Mutational review of a minibinder against a PqqD family protein

The site on this PqqD family protein from Bacteroidota poses a mixed chemical problem. Aromatic and aliphatic side chains from its helices and strands lie beside serine-rich stretches, acidic loops and exposed backbone groups. A binder has to cover nonpolar surface while replacing the hydrogen bonds that polar groups lose when water is displaced.

Target sequence: MMKLRKNIAISESGFIFDPTSGDSFSLNEVGLEILELLRDDKSAEEITTHFTNQYEIDPVSFEKYFFDFVGMLKYYQLIDEDEED

Starting minibinder, 92 residues: SPNRKPPKITANDFPFPKNLKGWKRKVDLFIRFMERKGIITKKEKKELLRELKKASRKGIRKMLKELLKDPEVREALQEWVQEYAKREGLAQ

Nothing here is measured in a lab: the structures are predicted, and each effect is called from how the model rates the interface. Mutations are always in the binder, and target residues are identified as such. Each step is built on and compared with the running best, initially the starting design.

Step 1 is P7Y/Q78I/Q82S. P7, in the N-terminal loop, rests on target Y55 and pairs backbones with target E56. In helix 4, Q78 hydrogen-bonds to the target backbone at I8, and Q82 does so at I10 and E12. The variant ranks worse and is set aside. Its placement is too uncertain to read contacts from, though removing both glutamine amides is a plausible cost.

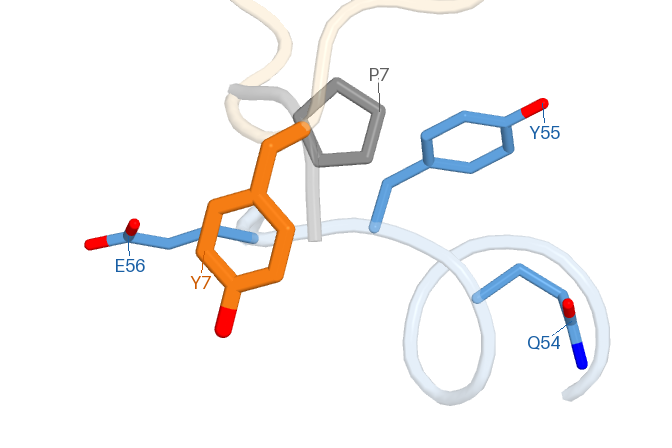
P7Y near target Q54, Y55 and E56, with the old side chain gray, the new one orange and target residues blue. Dashes in these pictures mark polar contacts in a single prediction; some don't hold up in repeat predictions, and the text doesn't count them.

Step 2, K18Y, replaces a loop lysine that only grazes target S24, F25 and Y76. Predicted binding is about the same, so the starting design stays. The tyrosine merely brushes target D23, apparently burying too little of its ring to matter.

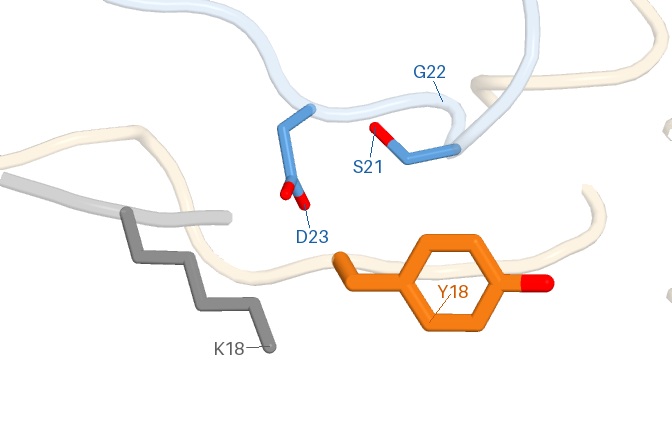
K18Y near target S21, G22 and D23, with the old binder laid onto the new pose.

Step 3 is F14K/K26R. F14, in the binder's strand, sits against target V30, I34, F62 and Y65, while K26 in helix 1 lies on target F15 and F17. The modelled interface improves greatly, making this the running best. R26 keeps both aromatic contacts and adds a hydrogen bond to target S24, whereas K14 has no stable partner. The pose shifts, bringing P7 onto target V30 and I9 onto target F69. Either arginine's longer polar reach or the rearranged loop could be responsible.

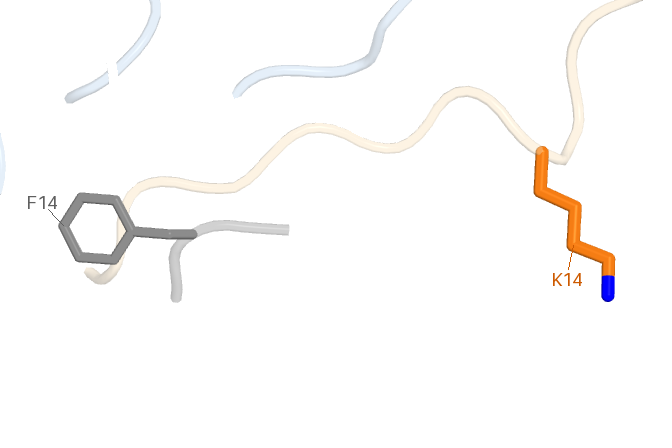
F14K, with the old binder laid onto the new pose and no target residue near enough to draw.

Step 4 makes L77M/L90N. L77 in helix 4 touches target A9 and P19; L90, in the tail, covers target F15 and hydrogen-bonds through its backbone to target S13. The result is a far poorer predicted binder and is dropped. M77 additionally reaches target N7 and I8, but N90 makes no lasting contact, and R26 loses target F15 and S24. A polar amide is probably a poor substitute for leucine against an aromatic ring, though methionine may share the blame.

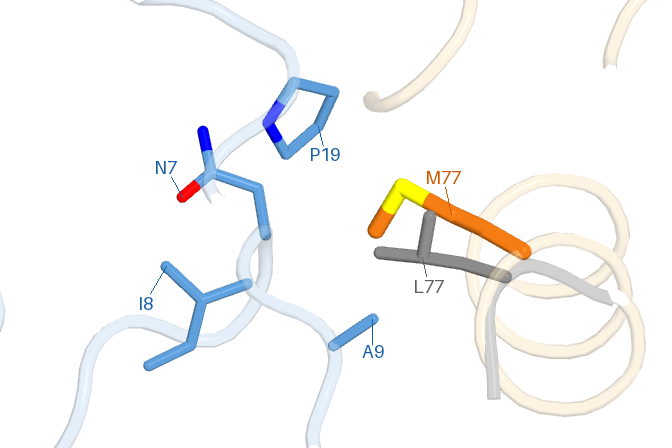
L77M among target N7, I8, A9 and P19.

In step 5, K8E/L68Q alters a loop residue whose backbone bonds to target N28 and a helix 3 leucine touching target N7. It ranks far worse. E8 adds backbone pairing with target N28 and Q68 bonds to the backbone of target N7, while W23 loses target P19 and L64 loses target T20. The new polar contacts may not repay looser packing around that target loop.

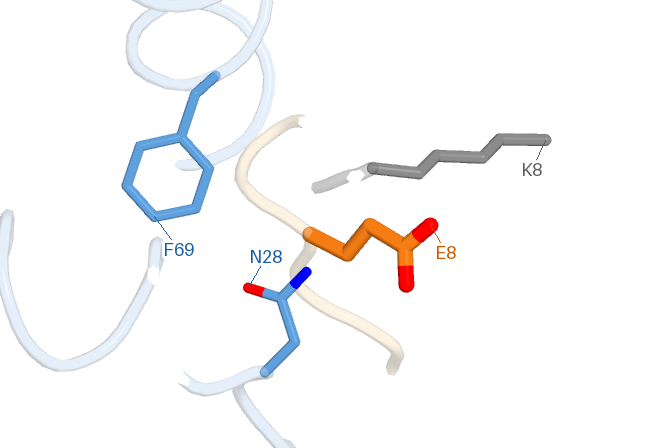
K8E with target N28 and F69, the old binder overlaid on the new pose.

Step 6 is L64M, at a helix 3 position lying against target P19 and T20. The variant is predicted to bind more tightly and becomes the running best. Methionine touches the same residues; elsewhere, Q78 gains target A9 and R26 loses target F15. A flexible side chain may fit the loop more comfortably, but the contacts do not clearly explain the gain.

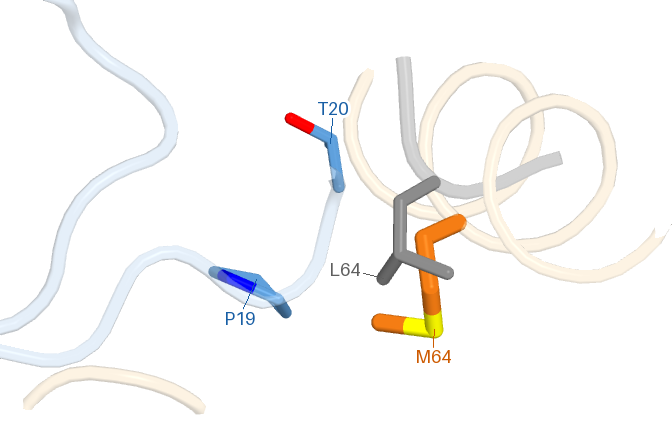
L64M against target P19 and T20.

Step 7 is R4H/Q82L. R4, near the N-terminus, has no settled contact, while Q82 bonds to the backbone of target I10 and E12 and touches target S11. The modelled interface deteriorates sharply. H4 finds target I57, and L82 keeps only target S11; nearby, Q78 loses its bond to target I8. Leucine's side chain cannot hydrogen-bond, so unsatisfied target backbone is a likely cost.

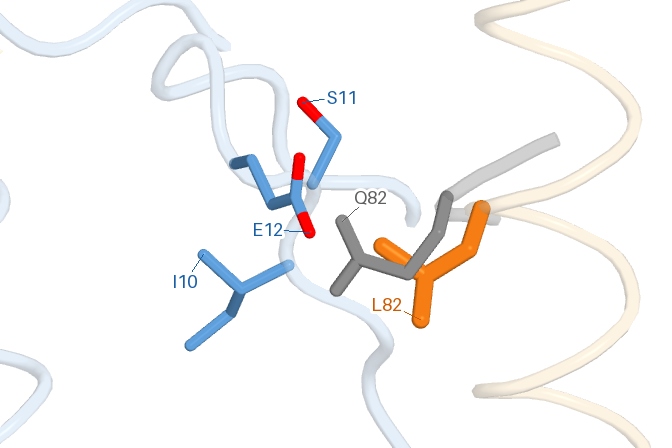
Q82L beside target I10, S11 and E12.

Step 8, T10L/N12I, changes two polar loop residues. T10 pairs backbones with target S26, and N12 hydrogen-bonds along target S24, F25 and S26. This design is predicted to bind far more weakly. In a shifted pose, L10 meets target F69 and I12 meets target F25, M72, L73 and Y76, while P7 leaves target I34. The new nonpolar contacts seemingly fail to make up for the disturbed bonding along the target strand.

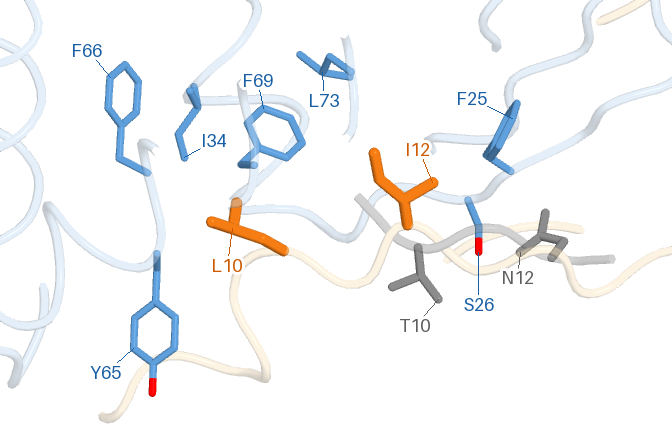
N12I and T10L near target F25, S26, F69 and L73, the old binder overlaid on the new pose.

Step 9 tests F16L alone, at a loop position with no consistent contact in the running best. It ranks worse and is not kept. L16 contacts target F15, S24, F25 and S26 and pairs backbones with target S24, but P6 loses target N28 and Y65, and P7 loses target F69. Engaging this part of the loop may compete with the hold of its earlier residues.

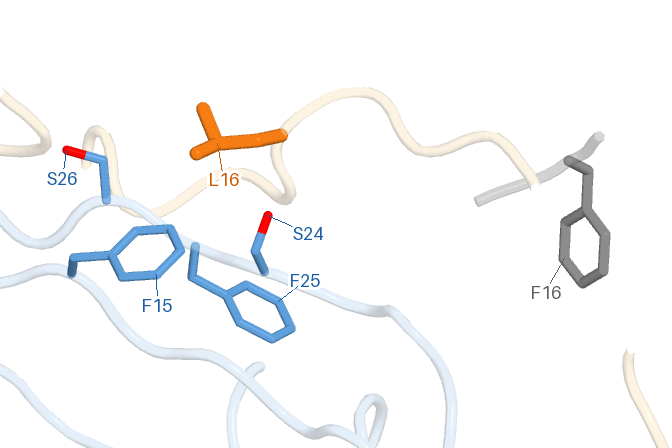
F16L with target F15, S24, F25 and S26, the old binder overlaid on the new pose.

Step 10 is N12L/L77F, changing the asparagine bonded along target S24 to S26 and the leucine on target A9 and P19. It gives a poorer predicted binder. L12 lies against target F25, L27 and L78, F77 adds target F17, and the pose moves P6 and P7 onto target Y55. As in step 8, giving up the asparagine's hydrogen bonds may be the cost.

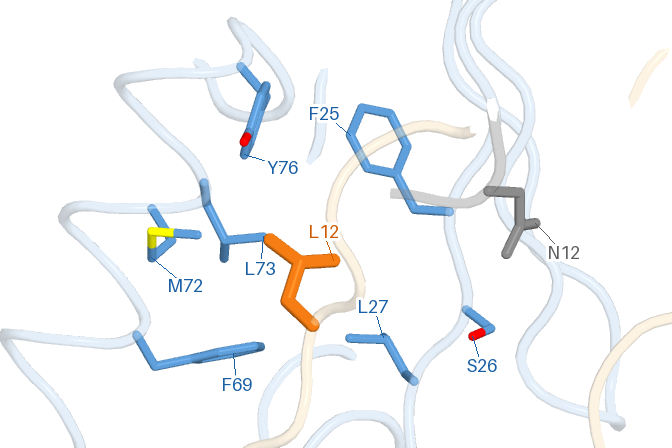
N12L near target F25, S26 and L27, the old binder overlaid on the new pose.

Step 11 makes P6A/D13S. P6 touches target Y65 and bonds through its backbone to target N28; D13, in the strand, only skims target S24. Predicted binding is weaker. The pose shifts, placing S13 against target M72 and Y76 and leaving A6 with glancing contacts, while P7 loses target I34, Y65 and F69. A small polar serine probably offers little in exchange for that packing.

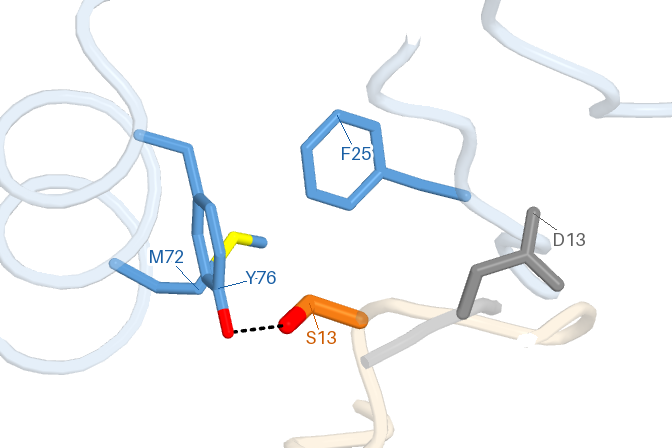
D13S with target F25, M72 and Y76, the old binder overlaid on the new pose.

Step 12 is P7Y/W23V. P7 nestles among target V30, I34, Y65 and F69. W23 in helix 1 lies along target P19 to G22 and bonds to the backbone of target P19. The variant ranks far worse, and no reliable pose emerges. Valine lacks tryptophan's broad face and hydrogen-bond donor, but P7Y also features in the unresolved complex of step 1, so either mutation could be responsible.

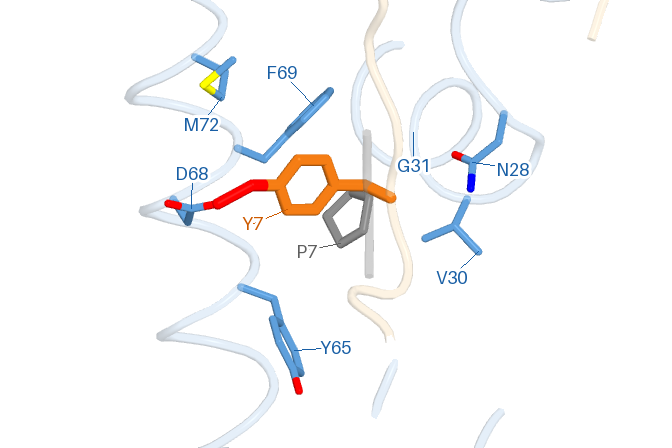
P7Y with target N28, V30, Y65 and F69.

Step 13 is A11E/D13V/M64I. Loop residue A11 touches target F25 and Y76, D13 grazes target S24, and M64 rests on target P19 and T20. The modelled interface deteriorates. In a shifted pose, V13 enters a hydrophobic pocket formed by target F25, L27, F69, M72 and Y76, while E11 hardly reaches target N28 and I64 keeps methionine's partners. A charge at a formerly nonpolar contact, or a beta-branched residue in helix 3, may outweigh the valine's packing.

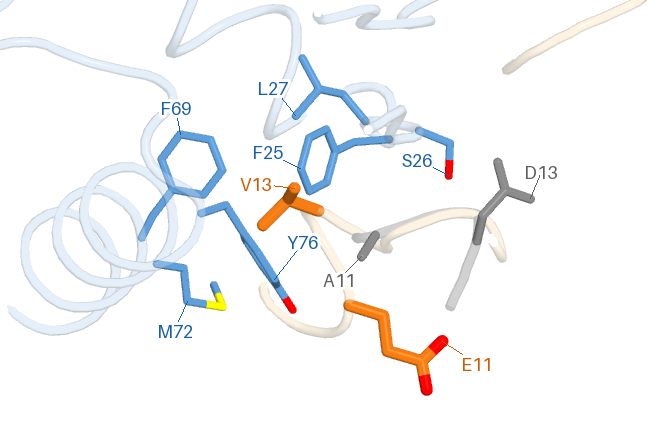
D13V and A11E near target F25, L27, F69, M72 and Y76, the old binder overlaid on the new pose.

Step 14 is I9N/D13I/F16L. Loop residue I9 occupies much of that pocket, touching target F25, L27, F69, L73 and Y76, while D13 and F16 contact little. The combination ranks better and becomes the running best. The loop changes register: I13 takes the pocket, N9 is nearly free, L16 pairs backbones with target S24, and R4 reaches target T52 to Q54. Since F16L alone ranks worse, the mutations probably cooperate, with removal of I9 perhaps letting I13 and L16 settle together.

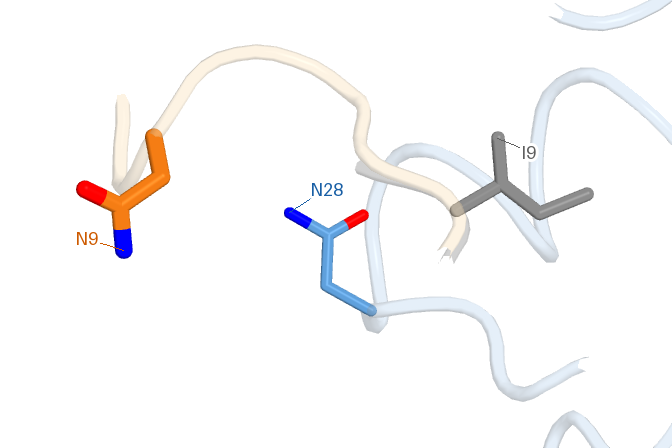
I9N near target N28, the old binder overlaid on the new pose.

Step 15, I13H/K18R/K65Q, changes the pocket isoleucine, a loop lysine now salt-bridged to target D23, and a helix 3 lysine on target T20. The variant is predicted to bind more weakly. R18 keeps the salt bridge and Q65 keeps its contact, but H13 touches only target M72. The likeliest reason is that a polar imidazole suits the hydrophobic pocket poorly, although it is not tested alone.

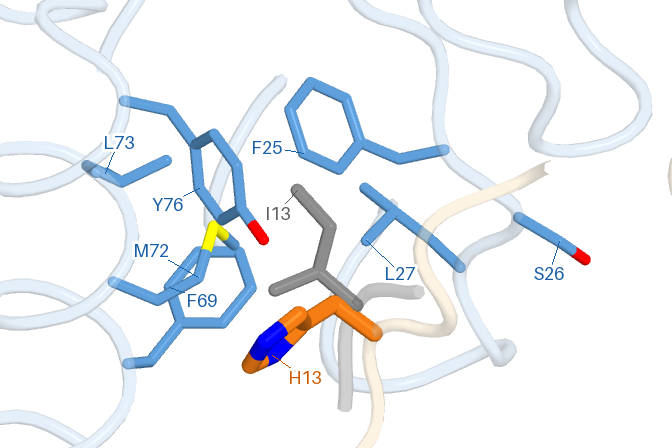
I13H among target F25, L27, F69, M72 and Y76.

Step 16 is K14D, reversing the charge of a strand residue that now pairs backbones with target S26. The ranking is essentially unchanged, and lysine stays. D14 makes the same bond, suggesting that in this pose the position works mainly through its backbone.

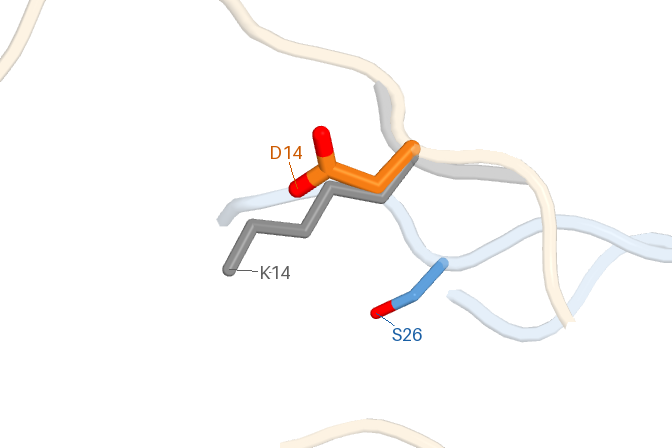
K14D beside target S26.

Step 17 makes N12I/R61T/Y84S. The backbone of N12 now bonds to target N28, R61 in helix 3 touches target T20, and Y84 in helix 4 lies on target F15. This is a poorer predicted binder. I12 preserves the backbone bonds and T61 adds a hydrogen bond to target T20, but S84 falls out of contact and R4 loses bonds to target T52 and Y55. Uncovering part of target F15 is a reasonable suspect.

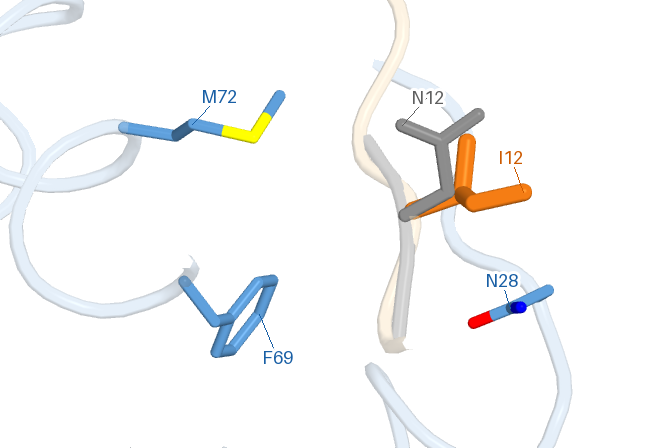
N12I with target N28, F69 and M72.

Step 18 is I13M/M64L, exchanging the pocket isoleucine and restoring leucine against target P19 and T20. It ranks about level with the running best, which stays. M13 loses target F69 but adds target I16, L73 and L78, and L64 keeps both partners. The pocket appears to accept another nonpolar shape; given step 6, a gain there could also be masking a loss at position 64.

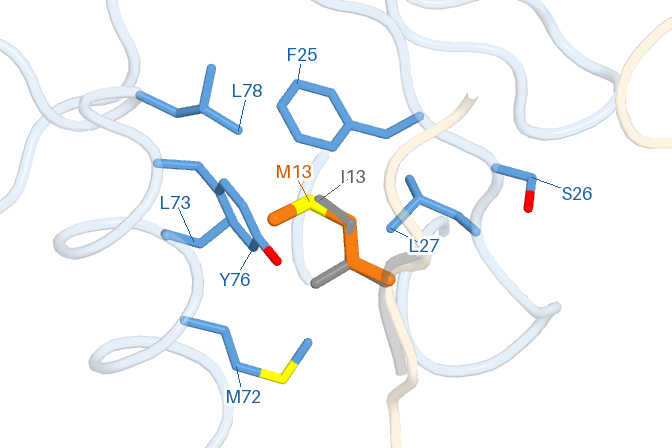
I13M among target F25, L27, M72, L73, Y76 and L78.

Step 19, K5Q/L90Y/Q92V, alters both ends of the binder. K5 pairs backbones with target Q54 and E56, L90 contacts target S13 and F15, and Q92 only brushes the surface. The modelled interface is about as good as before, and the mutations are not kept. Q5 retains only the bond to target E56, Y90 preserves leucine's contacts, and V92 pairs backbones with target S13 and touches target N28 and E29. Gains and losses at the two ends may cancel.

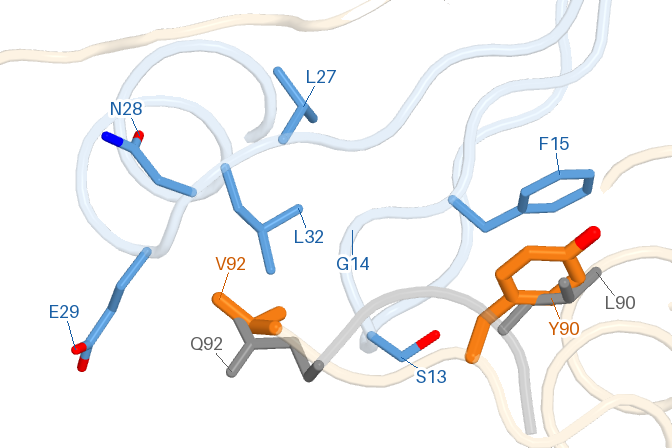
Q92V and L90Y near target S13, F15, N28 and E29.

The best design overall is that of step 14. It carries I9N/D13I/F14K/F16L/K26R/L64M, ranks far better than the start, and has a confidently predicted interface.

Final sequence: SPNRKPPKNTANIKPLPKNLKGWKRRVDLFIRFMERKGIITKKEKKELLRELKKASRKGIRKMMKELLKDPEVREALQEWVQEYAKREGLAQ

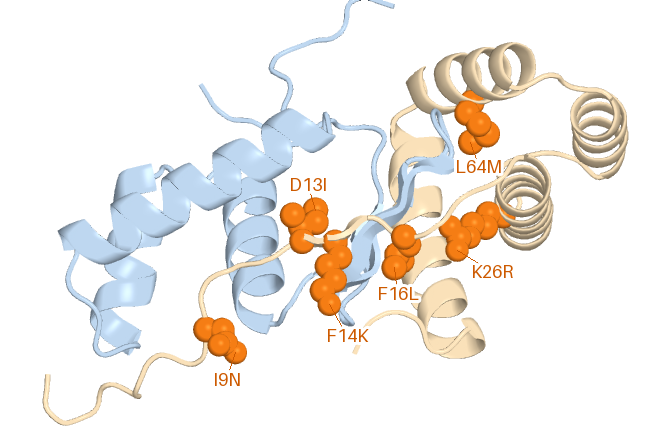
The final complex, with the target pale blue, the binder pale orange and side chains that differ from the start as orange spheres.

The predictions favor a binder that places a nonpolar side chain, isoleucine or methionine at position 13, in the pocket lined by target F25, L27, M72 and Y76. Around it, the backbones of binder residues 12, 14 and 16 pair with target N28, S26 and S24, and position 14 accepts either charge. This segment changes register readily, so its mutations are best judged together: several variants gain hydrophobic contacts here yet rank worse as the preceding loop is displaced.

Elsewhere, the favored models cover target F15 and F17 with binder R26, W80, V81, Y84 and a large residue such as leucine or tyrosine at position 90. Binder W23 and M64 hold the target loop at P19 and T20, and the amides of binder Q78 and Q82 satisfy the target backbone at I8, I10 and E12. Most of these assignments rest on combined mutations or contacts alone. With that caution, the predictions argue against a polar residue in the pocket, small polar residues at 84 and 90, shrinking W23, and replacing the helix 4 glutamines with side chains that cannot make their hydrogen bonds.